User: The target is an Acinetobacter tetratricopeptide repeat protein: ITLVQLDQSEKAVQVYDELISQFKDSKIEEIQGILAKAYFNNGVALGDLDQSEKAVQVYAEFISQFKDSKNEEIQDAITRATKKIARNKL

The starting nanobody, numbered sequentially along its chain, is: QVQLVQSGGGLVQAGGSLRLSCAASVRISSLVAIGWYRQAPGKQRELVADITSDGSILYADSGKGRFTISRDNAKNTVYLQMNRLKPEDTAVYYCHAEVGPYTTPIAWGQGTQVTVSS

Folding the sequences together gives this model.
């Protein structure tokens, strides 16, 4: 990872943290879709920054909050997040 | 749109073996990951194994040491070799592919029943 990529990942984490903070309590389904994408992409960006413990925490929080969602895109994201957590334990 | 066509499965006695196959409509090397999930009656769908585009393999604990995932890029096919099968391995097995980033839907195969009799 280059210094430019690390800077972009740091900025991405800041954006996603703000989106999560702003919308975490919303029950509007369309906003929950946006929130789920923010959680997943935040985990990816944290992983790019070699902040694996924080990435796992973000993925776990995401799964816990959305586990009962009937939204197919959210369930797909949960599937991906679960694998990300599992790969971090290797 | 990636299509996954599964084959294999069926009924086998405990201790036996099965090989599941999953043919993809695109080159497997272009996928982020491809692998297998399973779902037993009344249980949540769970990871069995997957392989990433760079060849990194992940096995769930339930089948570790007994199951082997492999791929044949020329045939666009991934395999799950399941040995020393136990009745608790009884489930519908789903081939699964991550095609791209989060916004791309996960592709799922049609499912195949594996039944392990005691």
């Amino acid at each position: 990872i280059t210094l430019v990529q690390l800077d972009q990942s740091e900025k991405a984490v800041q954006v996603y943290d703000e989106l999560i903070s702003q919308f975490k309590d919303s029950k509007i389904e369309e906003i929950q879709g946006i929130l789920a994408k923010a959680y997943f992409n935040n985990g990816v960006a944290l992983g790019d920054l070699d902040q694996s413990e924080k990435a796992v925490q973000v993925y776990a929080e995401f799964i816990s909050q959305f586990k009962d969602s009937k939204n197919e895109e959210i369930q797909d994201a949960i599937t991906r997040a679960t694998k990300k957590i599992a790969r971090n334990k290797l | 749109q990636v299509q996954l066509v599964q084959s294999g499965g069926g009924l086998v006695q405990a201790g036996g073996s099965l090989r599941l196959s999953c043919a993809a409509s695109v080159r497997i090397s272009s996928l982020v990951a491809i692998g297998w999930y399973r779902q037993a009656p009344g249980k949540q769908r769970e990871l069995v194994a997957d392989i990433t585009s760079d060849g990194s393999i992940l096995y769930a604990d339930s089948g570790k040491g007994r199951f082997t995932i492999s791929r044949d890029n020329a045939k666009n096919t991934v395999y799950l070799q399941m040995n020393r099968l136990k009745p608790e391995d009884t489930a519908v097995y789903y081939c699964h592919a991550e095609v791209g980033p989060y916004t791309t839907p996960i592709a799922w195969g049609q499912g195949t029943q594996v039944t392990v009799s005691s």

Reply: All structures and binding effects here are computed predictions, not measurements.

User: What does D50N do in the nanobody's CDR2?

Reply: Predicted affinity falls. The mutation swaps a negative charge for a similarly sized amide, but neither version is placed reliably on the target, so contacts cannot explain the drop. The starting design remains the parent.

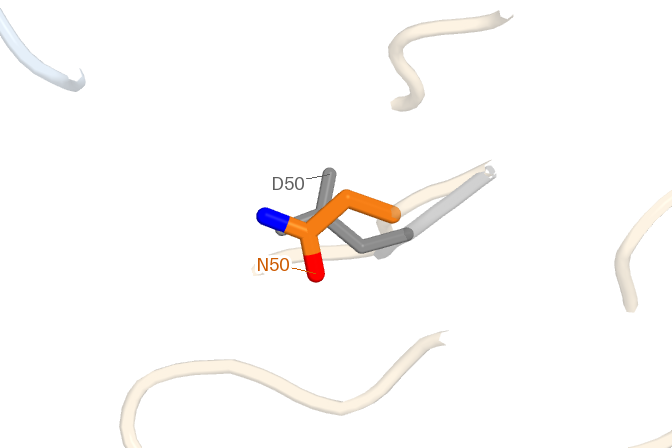
D50N with the parent overlaid on the variant's pose, old side chain gray and new orange; target residues, blue in these close-ups, are too distant to appear. In every panel, a dashed line is a polar contact in that particular model; the discussion ignores those that don't recur across predictions.

User: What about S56E+L58D+P101Q+Y102F?

Reply: The predicted effect is negative. CDR2 gains acidic side chains, while CDR3 loses a rigid proline and a hydroxyl. The binding mode stays uncertain, and no single mutation can be blamed.

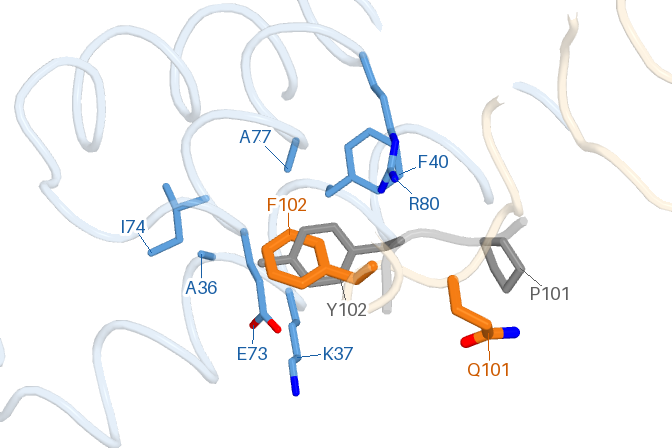
Y102F and P101Q near target K37, F40, E73 and R80.

User: And D50K?

Reply: It is predicted to impair binding, again without a dependable pose. Both removing and reversing the charge lower predicted affinity, which suggests that position 50 prefers an acid. D50 stays.

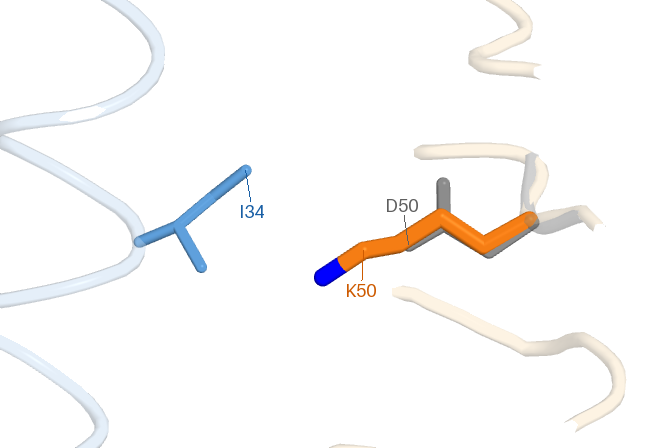
D50K beside target I34, with the parent overlaid on the variant's pose.

User: How does D54G+T103S fare?

Reply: Predicted affinity rises sharply, and this variant becomes the parent. The complex now has a defined pose, in which the nanobody's S103, in CDR3, rests against target K37 and F40 and makes a backbone hydrogen bond to N41. G54, in CDR2, has no consistent contact. Glycine may let its loop turn more easily, and losing threonine's methyl may help CDR3 settle against the target helices, but the effects cannot be separated.

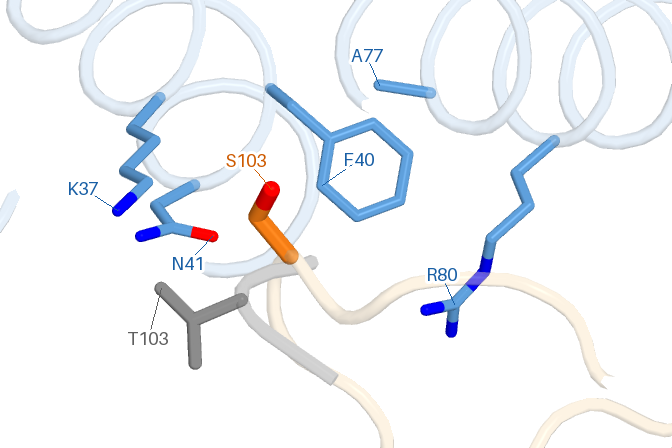
T103S near target K37, F40 and N41, with the parent overlaid on the variant's pose.

User: What happens with S56Y+L58Y+P105I+I106Q?

Reply: Predicted affinity falls steeply, so the parent stays. In CDR2, Y56 loses serine's hydrogen bond to target R87, and Y58 keeps only K83 from leucine's contacts with K83, R87 and L90. In CDR3, I105 leaves target E73, while Q106 retains R80 but gives up isoleucine's hold on D76 and T79.

New framework contacts, including a salt bridge from the nanobody's R45 to target D76, suggest that the whole binder shifts. They apparently cannot replace what the loops lose.

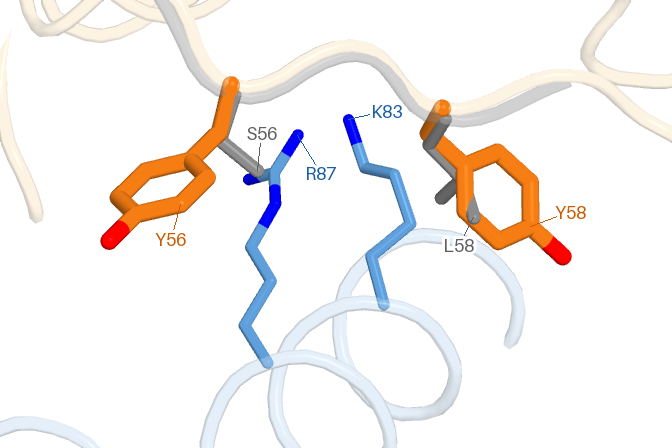
L58Y and S56Y near target K83 and R87, with the parent overlaid on the variant's pose.

User: And S56A+L58Y+Y102R+S103D?

Reply: The predicted effect is strongly negative, and the pose becomes unreliable. Alanine lacks the hydroxyl that S56 offers target R87. The other mutations disturb the nanobody's L58, Y102, which lies against target N41 and V44, and S103, whose place beside target F40 may suit a charge poorly. Any of these could contribute, and none is kept.

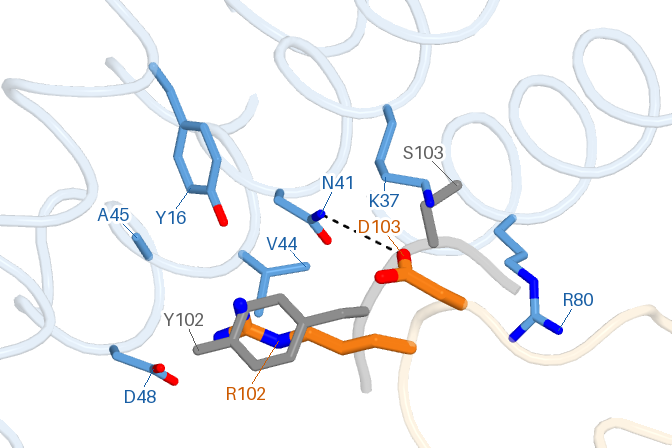
Y102R and S103D near target K37, N41, V44 and D48.

User: What does L58W+T104E do?

Reply: It is predicted to impair binding. E104 turns threonine's hydrogen bond with target R80 into a salt bridge and adds a backbone bond. However, W58 trades target K83 and L90 for A86 while keeping R87, and the nanobody's P105 comes away from target E73. The lost packing may outweigh the new charge pair. The parent is unchanged.

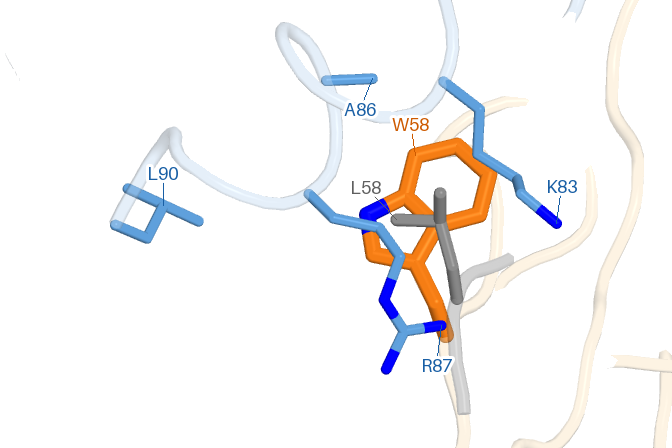
L58W among target K83, A86, R87 and L90.

User: What about P105R alone?

Reply: Predicted affinity rises, making this the new parent. Proline simply lies against target E73. Arginine preserves that contact, adds a salt bridge to the same glutamate, and makes a backbone hydrogen bond to target R80. A positive charge plausibly suits this acidic patch, and replacing proline also frees the backbone.

The neighboring CDR3 residues rearrange. Y102 now hydrogen bonds to target N41 and D48, S103 switches its backbone bond from N41 to R80, and T104 lets go of R80.

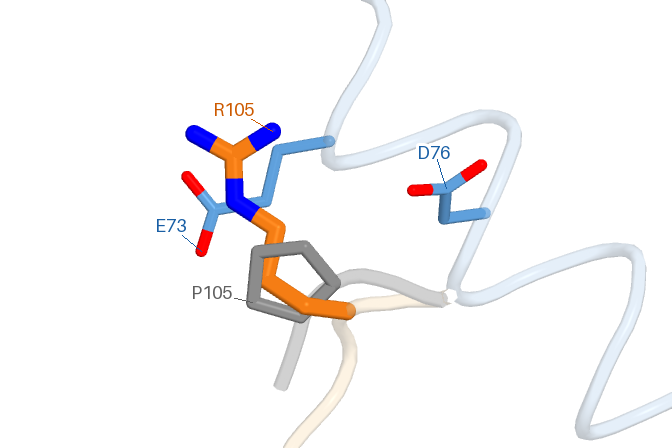
P105R beside target E73 and D76.

User: How does S56V+I57P+S103T+R105P compare?

Reply: Predicted affinity drops a long way, and the parent stands. Restoring proline at 105 removes the contacts with target E73 and R80, and T103 only grazes target K37 where serine bonded to R80. V56 keeps its backbone bond to target R87 but cannot make the side-chain one, while position 57 stays peripheral. Undoing the favorable P105R probably contributes, though it is not isolated here.

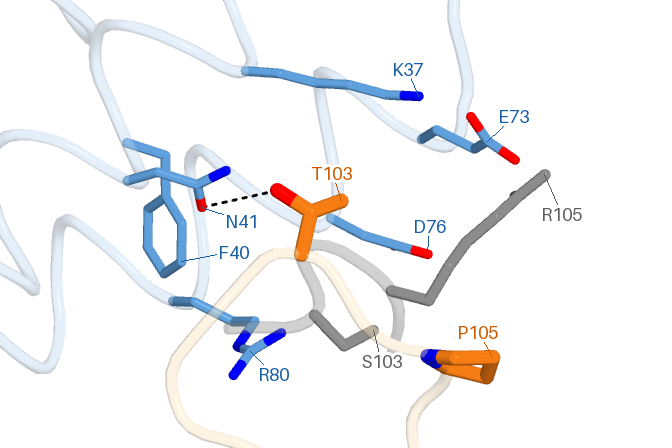
R105P and S103T near target K37, F40, E73 and R80.

User: And L58F+Y102S+T104V+R105G?

Reply: This is predicted to impair binding severely, so it is set aside. G105 retains the backbone bond to target R80 but has no side chain for E73. V104 still fits against target K37, F40 and A77, yet loses threonine's hydrogen bond to E73 and the backbone bond with A77. S102 hardly reaches target N41.

F58 adds contact with target A86, but the nanobody's T52 and S56 loosen their hold on target R87. The loss of polar anchors in both loops is a likely cause.

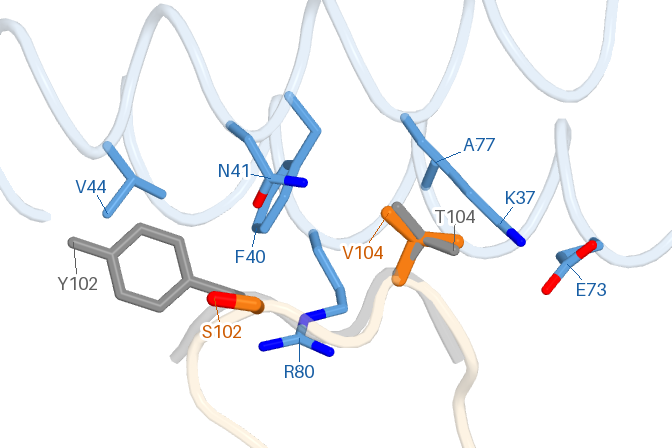
T104V and Y102S near target K37, F40, N41, E73 and A77.

User: What comes of D50G+L58M+T104I+I106L?

Reply: The predicted effect is heavily negative, with no trustworthy pose left. In the parent, which stays, D50 forms salt bridges with target K83 and R87, and glycine cannot. That fits the earlier hint that 50 wants an acid. The other mutations also reshape side chains that pack on the target, including I106 against D76, T79 and R80, so the cause may be shared.

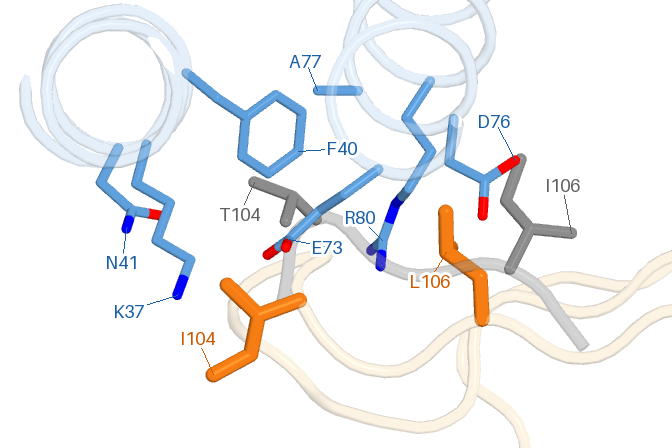
T104I and I106L near target F40, D76, A77 and R80, with the variant overlaid on the parent's pose.

User: What does Y102R do by itself?

Reply: Predicted affinity is essentially unchanged, and the parent is retained. Arginine keeps the packing and backbone bond at target N41 but loses tyrosine's contacts with V44 and D48. Those appear dispensable, so Y102R alone is unlikely to explain the collapse of the earlier variant containing it.

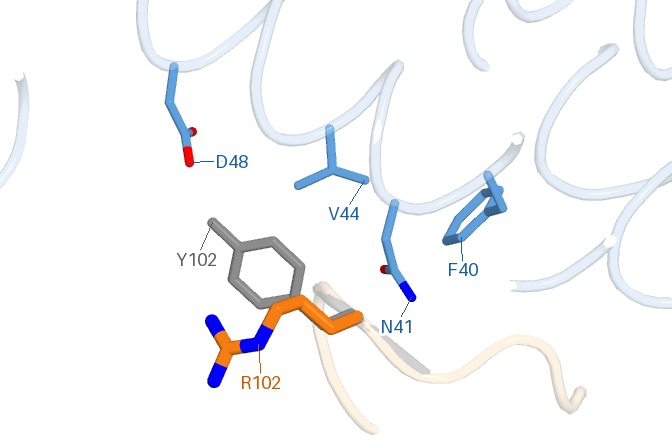
Y102R beside target F40, N41, V44 and D48.

User: And within S53N+I57L+Y102R+T104M?

Reply: This combination is predicted to improve binding and becomes the parent. M104 gives up threonine's hydrogen bond to target E73 but keeps the backbone bond with A77. It also extends the packing on target K37, F40 and A77 to A36, E73 and I74. A long, flexible, nonpolar side chain seems well suited to this pocket between helices.

N53 has no lasting contact, and L57 and R102 only brush the target. Since Y102R is neutral alone, methionine is the likeliest source of the gain, although no variant isolates it.

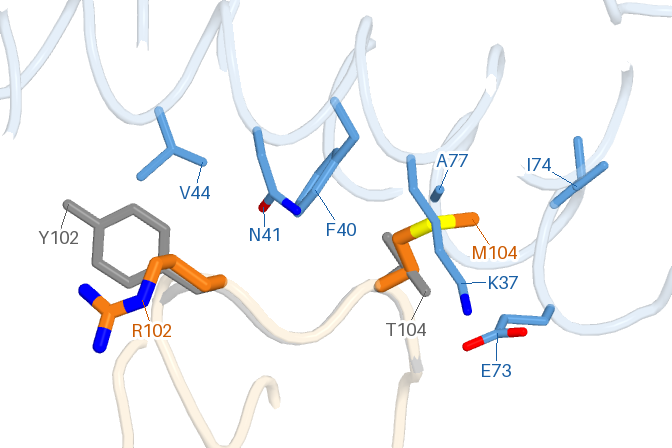
T104M and Y102R near target K37, F40, N41, I74 and A77.

User: What about R105K?

Reply: The predicted effect is about neutral, so R105 stays. In this parent, the arginine's salt bridge goes to target D76. Lysine loses it but keeps the packing on E73 and the backbone bond to R80. That particular bridge therefore seems unnecessary, and a long, positive side chain near the acidic patch may be enough.

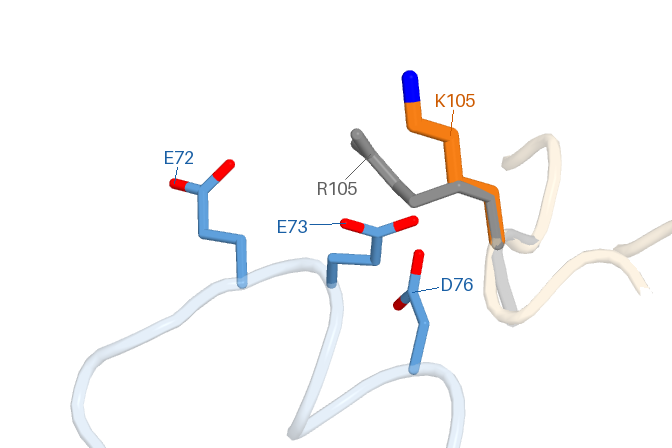
R105K near target E72, E73 and D76.

User: How does V32P+L57A+M104L+R105P fare?

Reply: Predicted affinity falls substantially, and the parent holds. Branched L104 no longer reaches target A36 or I74 and loses the backbone bond with A77. P105 still touches target E73 but forfeits the bonds to D76 and R80. Position 32, in CDR1, and position 57 remain at the fringe of the interface, so the CDR3 mutations are the more probable cause.

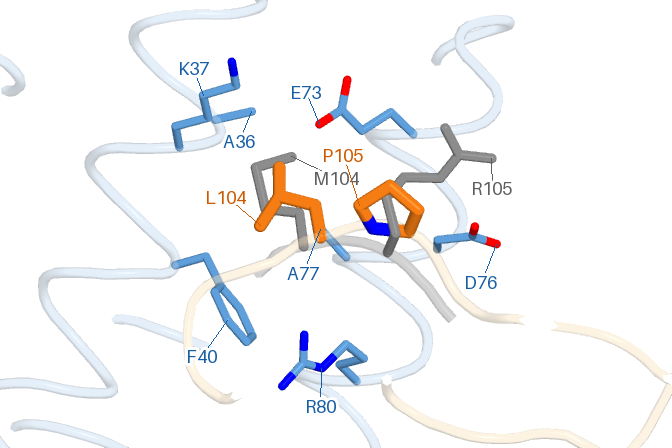
M104L and R105P near target A36, F40, E73, D76 and A77.

User: And G100E+S103E+M104Q+R105E?

Reply: The predicted effect is strongly negative, and the variant is not kept. Polar Q104 touches only target K37, abandoning the rest of methionine's pocket. E105 loses target E73 and D76, plausibly through charge repulsion. E100 preserves its backbone bond to target R80, but E103 does not. The nanobody's H96 also releases target K83, and I106 loses its bond to D76 and contact with T79, suggesting that much of CDR3 is displaced.

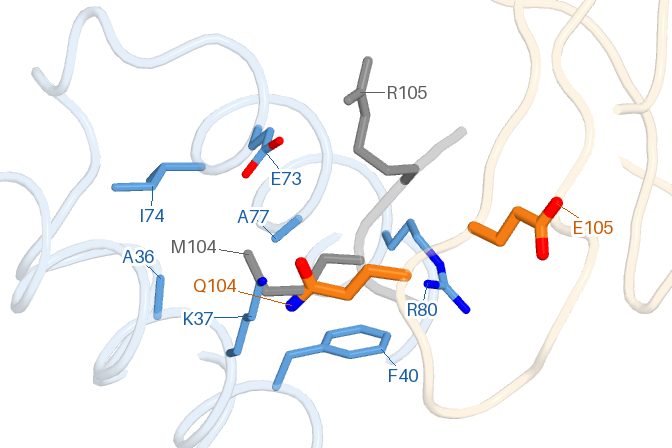
M104Q and R105E near target K37, F40, E73, A77 and R80.

User: Which design is best overall?

Reply: It carries S53N+D54G+I57L+Y102R+T103S+T104M+P105R, with a confidently modelled interface and far higher predicted affinity than the start. Its sequence is: QVQLVQSGGGLVQAGGSLRLSCAASVRISSLVAIGWYRQAPGKQRELVADITNGGSLLYADSGKGRFTISRDNAKNTVYLQMNRLKPEDTAVYYCHAEVGPRSMRIAWGQGTQVTVSS

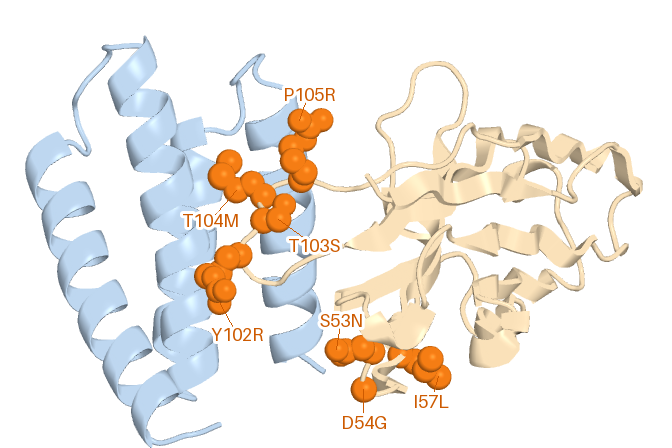
The final complex, target pale blue and nanobody pale orange, with side chains that differ from the start as orange spheres.

User: What does this target want from a binder?

Reply: The predictions favor a CDR3 that fills the pocket around target A36, F40, I74 and A77, with methionine at 104 the best-supported choice. Beside it they favor arginine or lysine at 105, facing target E73 and D76, and isoleucine at 106 against D76, T79 and R80. Small G100 and S103 accompany backbone bonds to target R80, while framework Y37 and W108 meet target T79 and D76.

The target's basic stretch calls for acids and hydrogen-bonding partners on the binder: D50 for K83 and R87, E98 for R80 and K83, H96 for K83, and S56 for R87. Leucine at 58 covers target K83, R87 and L90. Position 102 accepts tyrosine or arginine, and the glycine at 54 is worth keeping despite its lack of steady contact.

The predictions argue against removing the acid at 50 or restoring proline at 105. On weaker evidence, from combined mutations, they also disfavor aromatics at 58, loss of serine at 56, acids at 103 to 105, and glutamine or branched nonpolar side chains at 104.